# Interface mutations in a nanobody against a Sphingomonas LprI-like protein

The target was a Sphingomonas protein containing a lysozyme inhibitor LprI-like N-terminal domain.

Target sequence: MDYRQCLCKVEKRADAEMVSQWRLTLAGLRKEDAENRREKANKPILVAGLLDSQRAWLKYRDAECNMVSSQAAGGTGYGELGAECSITLTRHRTEILRRRVDGLVRYLR

Starting nanobody (VHH): QVQLVETGGGLVQPGGSLRLSCTASGFEFELQKMTWYRQAPGKQRELVAVISPTGGVTNYTDSVRGRFTISRDNTKNMVYLQMNSLKPEDTAVYYCNVFSEDSWGQGTQVTVSS

This is the structural model for those sequences.
Amino acid sequence: MDYRQCLCKVEKRADAEMVSQWRLTLAGLRKEDAENRREKANKPILVAGLLDSQRAWLKYRDAECNMVSSQAAGGTGYGELGAECSITLTRHRTEILRRRVDGLVRYLR
Amino acid sequence: QVQLVETGGGLVQPGGSLRLSCTASGFEFELQKMTWYRQAPGKQRELVAVISPTGGVTNYTDSVRGRFTISRDNTKNMVYLQMNSLKPEDTAVYYCNVFSEDSWGQGTQVTVSS
């Protein structure tokens, strides 16, 4: 298995882990929104903010990793450095998503 | 559940063009990287192209770079593959998929022959 095939598998795993964590984080914040609604709390809708944050982050990842690829490859496409960039940023995002409900889950238990 | 339906395949002469479409449902389409794969008879399925959720980053396997273009329309939950300068070696069943998942539709047959 060559280096590009290994990077592809690692990138797929990082993306899958982020998607899995996104679904957990979304479910946790939906539960908090529902509890806030039942308690008539005057708080923003958390799920809407989560979605806005994810959309903005996806745009950031594209721009950053496109810039990384451009410096290495002369301007276009997704290269090996772009894949490494994507893996790194995606793993960091997964941790951020986990922290949004990690303290909440622990605190509420 | 992930549902993927590929269309647009057909028979075309070398040098010709085709545009494949993929209609997706059952998942967070706008948040997911999407891919095209192909599988020729007797060969392993191979990655052809990948596109980021926003469409701002694309990549291709070397044998199609410069000839194929992946794109998406998040308002319609669709992914496309524009295939130009087709060669006989592009003959395969083409599949779209979610980058991080292993769910497959029926695919669409592309045959490049004189």

The site lay on helices, with residues numbered sequentially along each chain. It included the target's acidic Glu11, Asp15 and Asp62, basic Lys12, Arg23 and Arg55, and nonpolar Val19, Trp22 and Leu58. All structures and binding outcomes were computed, and none was measured experimentally. Each mutant was built on, and compared with, the best design so far.

## E28W and S52R

In the presence of E28W and S52R, predicted binding was greatly diminished. Glu28 in CDR1 had formed a salt bridge with target Arg23, and Ser52 in CDR2 a hydrogen bond with target Asp62. No reliable complex emerged, perhaps because of the lost charge pair or the added bulk.

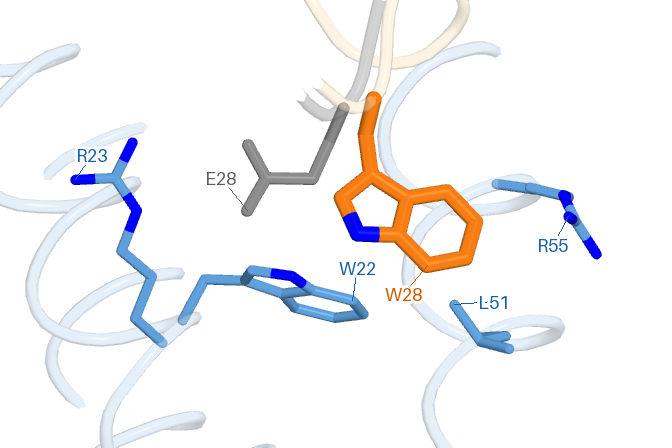
E28W (old side chain gray, new orange) beside target Trp22 and Arg23 (blue). These views use one predicted model apiece and draw its polar contacts as dashes; some don't hold up in repeat predictions, and the text doesn't count them.

## K33Y and G56H

Predicted affinity for the K33Y/G56H mutant fell sharply, and its placement was uncertain. Tyrosine could not replace the salt bridge from Lys33 in CDR1 to target Glu11. Histidine added bulk in CDR2, where the Gly56 backbone had hydrogen-bonded to target Asn66.

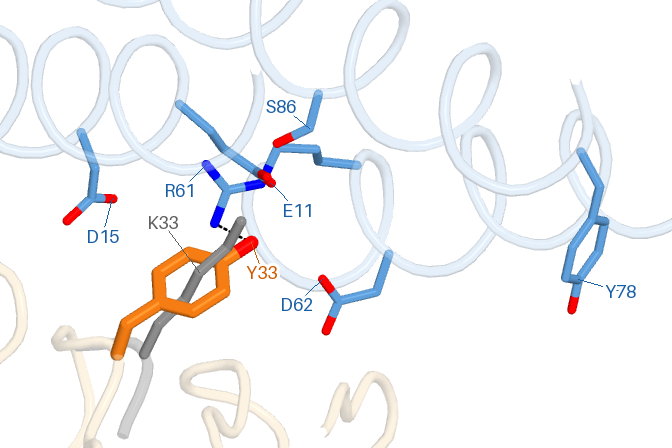
K33Y with target Glu11, Asp15 and Arg61.

## K33R and T54V

The K33R/T54V mutant was judged an improved binder in the model and was carried forward. Arg33 bridged to target Asp15 as well as Glu11 and hydrogen-bonded to Ser86, although target Arg61 remained close. Its broad guanidinium group plausibly suited this acidic patch. Val54 in CDR2 kept threonine's packing against target Leu58 and Lys59 but lost the hydrogen bond to Asp62, which the binder's Gly56 backbone now engaged.

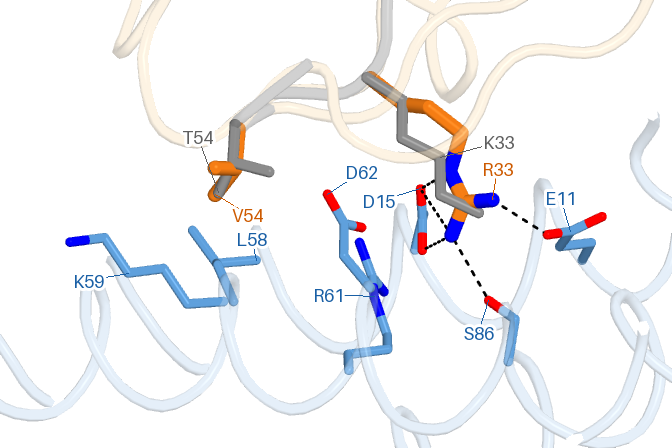
K33R and T54V with target Glu11, Asp15, Leu58, Lys59 and Ser86.

## V57S and S100H

In our computational screen, V57S with S100H was predicted to strengthen binding, and both were kept. In CDR3, His100 extended serine's contact with target Asp15 and Ala16 to Lys12 and Val19. This wider coverage may have outweighed two losses: Ser57 in CDR2 gave up valine's packing on target Asp62 and Tyr78, and binder Glu101 lost its salt bridge to target Arg23.

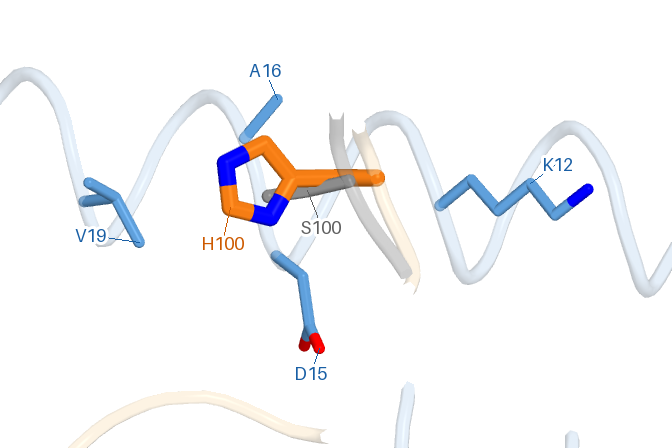
S100H with target Lys12, Asp15, Ala16 and Val19.

## G55N and F99D

Carrying G55N and F99D, the nanobody was expected to bind far less readily, with no dependable docked position. Gly55 in CDR2 had only grazed target Asp62, whereas Phe99 in CDR3 had lain against target Glu11, Lys12 and Asp15. Aspartate probably brought repulsion where a ring had packed.

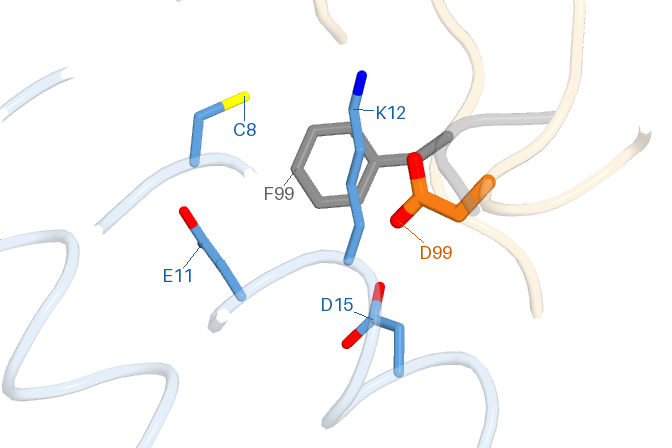
F99D, laid onto the earlier design's pose, with target Glu11, Lys12 and Asp15.

## G56H and F99N

With G56H and F99N present, modelled binding was much weaker. His56 preserved the backbone hydrogen bonds to target Asp62 and Asn66, but Asn99 touched only target Lys12, and binder Arg33 lost its bond to target Ser86. Asparagine is neutral, so phenylalanine's broad surface may itself have mattered.

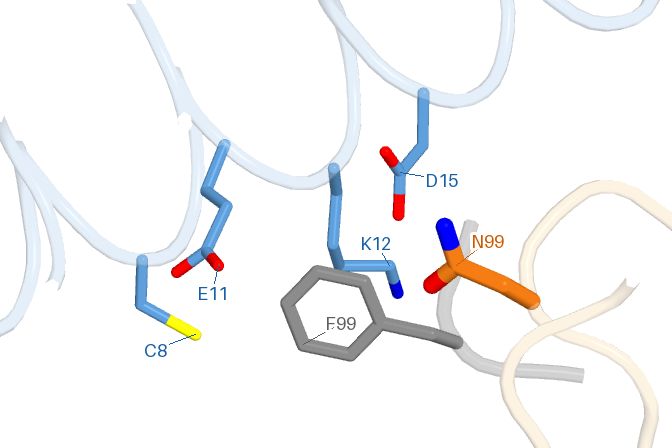
F99N with target Cys8, Glu11, Lys12 and Asp15.

## R33D and S52G

Predicted affinity dropped steeply for R33D/S52G, and no convincing complex formed. Aspartate put a negative charge where arginine had paired with target Glu11 and Asp15, while glycine removed the hydroxyl that had bonded to target Asp62.

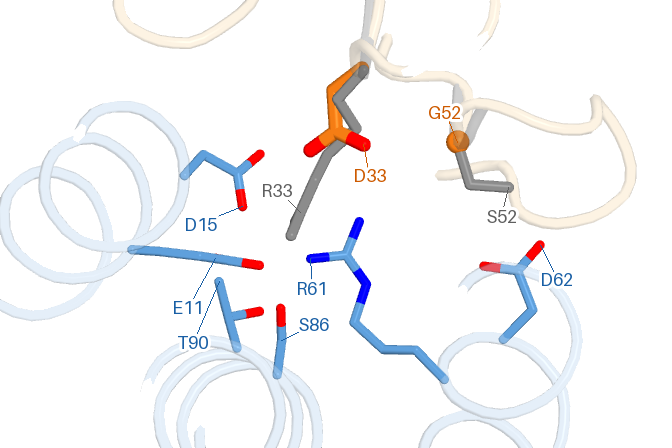
R33D and S52G, laid onto the earlier design's pose, with target Glu11, Asp15 and Asp62.

## Q32I and V54S

The computed verdict on Q32I/V54S was an improvement, making it the best design so far. Gln32 in CDR1 had only brushed target Val19 and Arg23, whereas Ile32 packed against Val19, a nonpolar match. Ser54 left target Leu58 but restored a side-chain hydrogen bond to Asp62, as the Gly56 backbone lost its own. Binder Ser57 now packed on target Asp62 and bonded to Asn66, and binder Leu31 reached target Gln54.

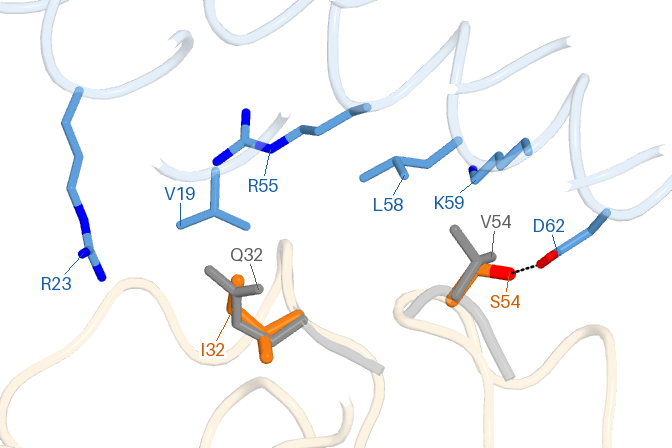
Q32I and V54S with target Val19, Lys59 and Asp62.

## S52T and P53I

S52T with P53I was predicted to weaken binding. Thr52 still hydrogen-bonded to target Asp62, and Ile53, like proline, rested on target Leu58. However, binder residues 54, 56 and 57 lost contacts with target Lys59, Asn66 and Asp62, respectively. The branched side chains, or the loss of proline's rigidity, may have shifted CDR2.

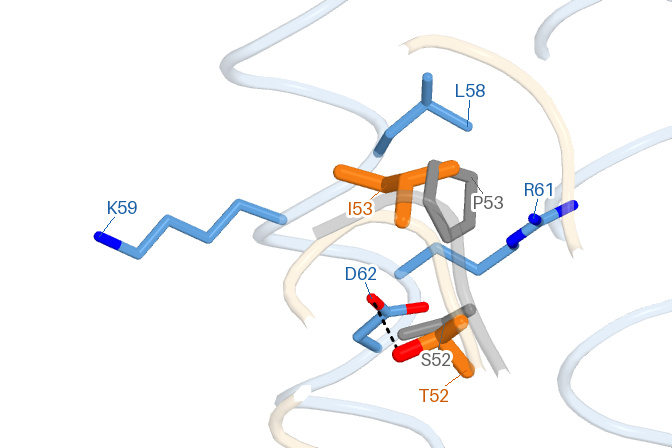
S52T and P53I with target Leu58 and Asp62.

## L31S and S57T

Bearing L31S and S57T, the nanobody was expected to bind much more poorly and could not be placed reliably. Leu31 in CDR1 had nestled among target Trp22, Leu51, Gln54 and Leu58, a largely nonpolar patch that serine would fill badly. Threonine kept a hydroxyl at position 57 and seemed the milder change.

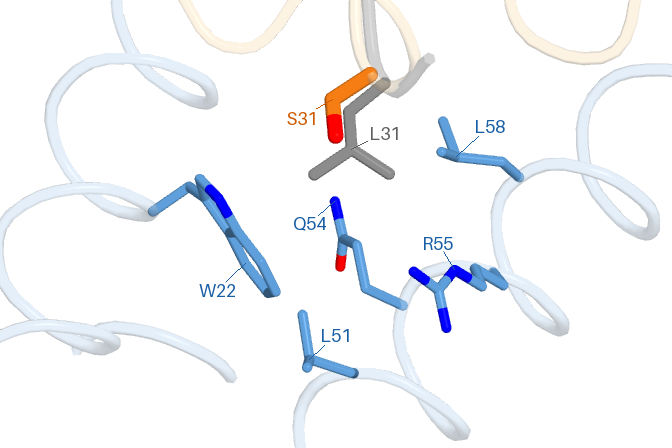
L31S with target Trp22, Leu51, Gln54 and Leu58.

## F27L and S57W

In the presence of F27L and S57W, predicted binding was diminished. Phe27 in CDR1 had scarcely reached target Arg23, and leucine made no stable contact. Trp57 bonded to target Asn66 but no longer packed on Asp62, and the Gly56 backbone lost its bond to Asn66. The rigid indole possibly displaced the loop.

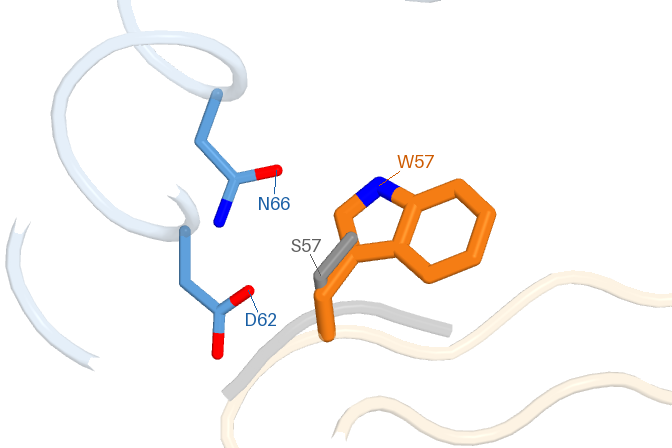
S57W with target Asp62 and Asn66.

## R33I and S57A

Predicted affinity for R33I/S57A went down markedly. Ile33 packed against target Asp15 but could form neither arginine's salt bridges nor its bond to Ser86. Ala57 lacked the hydroxyl for target Asn66, so both positions lost polar interactions.

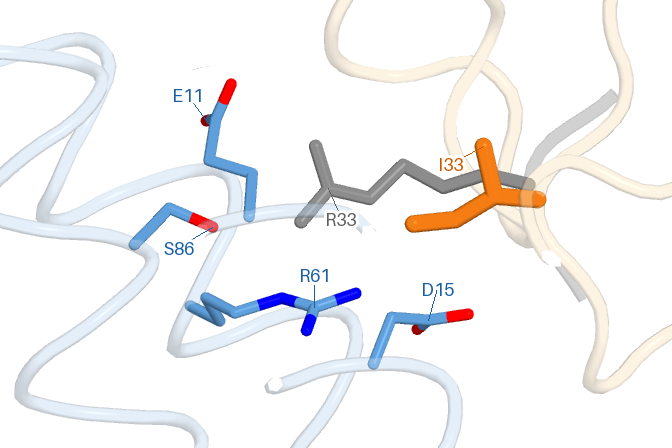
R33I with target Glu11, Asp15 and Ser86.

## S57R and H100M

The S57R/H100M mutant was rated a roughly equivalent binder in the model and was not adopted. Arg57 kept contact with target Asp62 and Asn66 and added hydrogen bonds to Ser69 and the Cys65 backbone. Met100 covered target Asp15, Ala16 and Val19, as histidine had. Binder Asn59 reached target Gly77 and Tyr78, while Ser54 left target Lys59. The contacts did not explain the lack of gain.

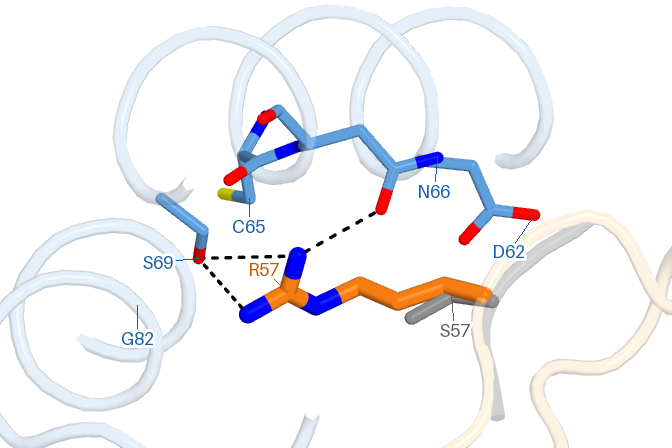
S57R with target Asp62, Cys65, Asn66 and Ser69.

## E28D and H100S

In the screen, E28D with H100S was predicted to weaken binding severely. The shorter Asp28 hydrogen-bonded to target Trp22 instead of pairing with Arg23, and Ser100 no longer reached target Val19. Binder Glu101 regained its salt bridge to Arg23, apparently without compensating.

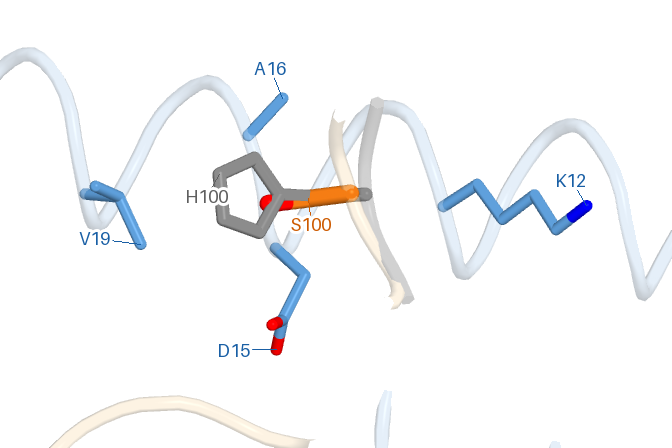
H100S with target Asp15, Ala16 and Val19.

## R33S and P53F

Given R33S and P53F, the nanobody was expected to bind far less readily, and its docking was unresolved. Serine lacked the charge and reach to pair with target Glu11 and Asp15. Phenylalanine may also have crowded target Leu58, where the compact proline had sat.

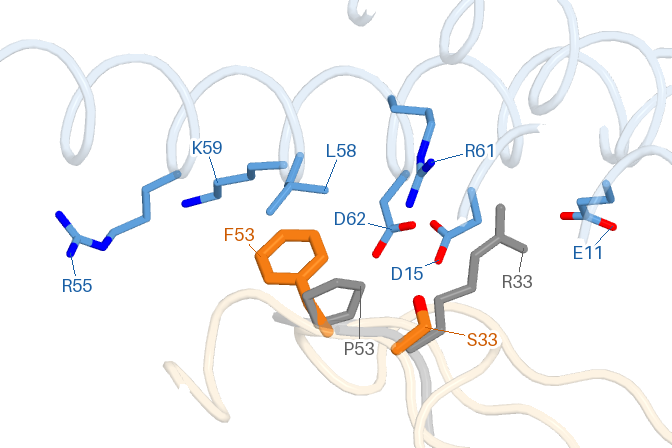
R33S and P53F with target Glu11, Asp15 and Leu58.

## L31A and S57G

With L31A and S57G, modelled binding was greatly reduced. Ala31 withdrew from target Trp22, Leu51 and Gln54 and only skimmed Leu58, suggesting that this patch needed size as well as nonpolar character. Gly57 lost the hydrogen bond to target Asn66 and most contact with Asp62.

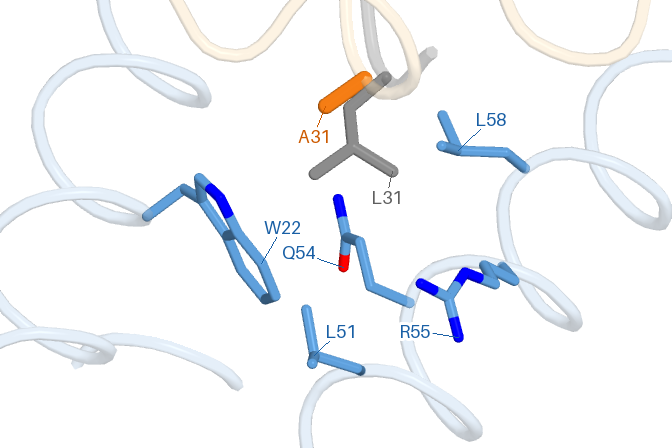
L31A with target Trp22, Leu51, Gln54 and Leu58.

## L31I and R33Y

Predicted affinity for L31I/R33Y fell sharply. Ile31, branching nearer the backbone, kept target Trp22 and Leu58 but missed Leu51 and Gln54. Tyr33 lay against target Asp15 without salt bridges. The binder's framework Tyr37 and Ser57 also lost hydrogen bonds to target Lys12 and Asn66, respectively.

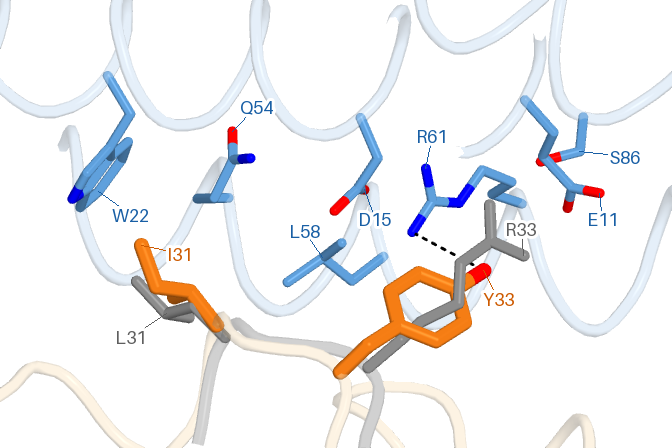
L31I and R33Y with target Glu11, Asp15, Trp22 and Leu58.

## R33P and S54D

The model classed R33P/S54D as a severely impaired binder, with no trustworthy complex. Proline removed the charge facing target Glu11 and Asp15 and could have distorted CDR1. Asp54 probably repelled target Asp62, to which serine had hydrogen-bonded.

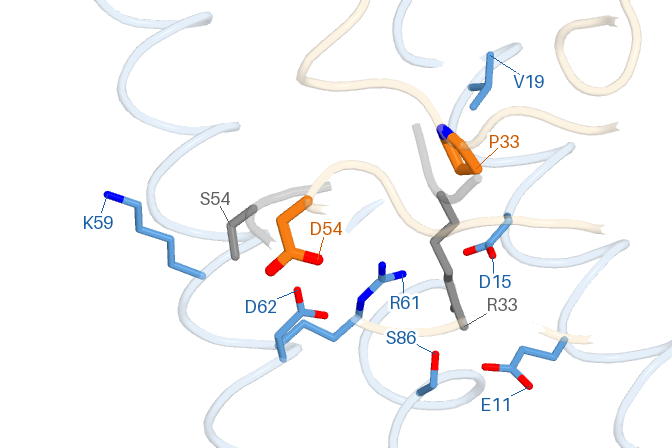
R33P and S54D with target Glu11, Asp15 and Asp62.

## E28D and I32Y

E28D with I32Y was predicted to weaken binding greatly. Tyr32 still packed on target Val19, but Asp28 again missed target Arg23, and binder Leu31 lost target Gln54. The recurring loss suggested that glutamate's extra length mattered, although E28D was never tested alone.

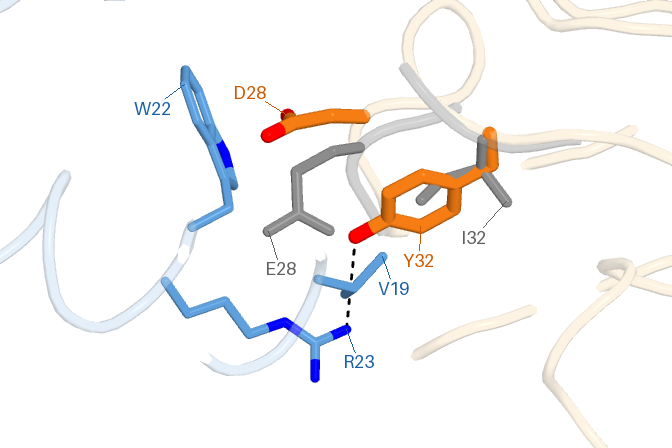
E28D and I32Y with target Val19, Trp22 and Arg23.

## The final design and what the predictions favored

The best design overall carried Q32I, K33R, T54S, V57S and S100H. It was predicted to bind far better than the starting nanobody, through a confidently modelled interface.

Final sequence: QVQLVETGGGLVQPGGSLRLSCTASGFEFELIRMTWYRQAPGKQRELVAVISPSGGSTNYTDSVRGRFTISRDNTKNMVYLQMNSLKPEDTAVYYCNVFHEDSWGQGTQVTVSS

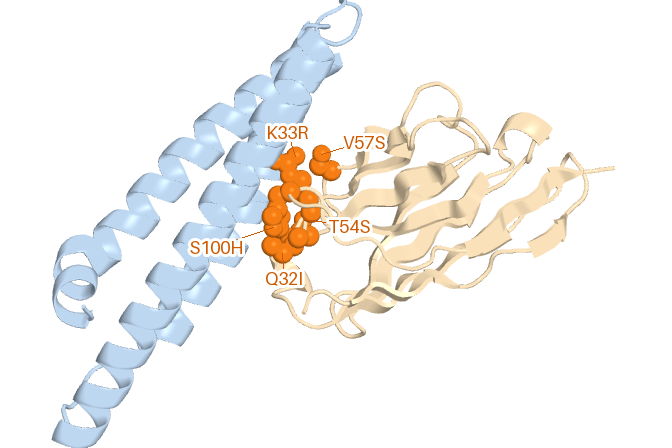
The whole final complex, with the target pale blue, the binder pale orange and side chains differing from the start as orange spheres.

Because mutations came in pairs, individual preferences remained inferences. In CDR1, the predictions favored arginine at 33 against target Glu11, Asp15 and Ser86, and leucine at 31 in the patch around target Trp22 and Leu58. They also favored isoleucine at 32 on target Val19 and glutamate at 28 reaching target Arg23. Binder Glu30 and Tyr37 retained their partners, target Arg55 and Lys12.

In CDR2, small hydroxyl-bearing residues at 52, 54 and 57 suited target Asp62 and Asn66, alongside Pro53 and Gly56, although arginine appeared tolerable at 57. In CDR3, the predictions favored phenylalanine at 99 and a side chain at 100 long enough to reach target Val19, such as histidine or methionine.

They disfavored losing the positive charge at 33, shrinking or reshaping Leu31, shortening Glu28, enlarging residues 52 and 53, and placing acidic side chains against the target's carboxylates.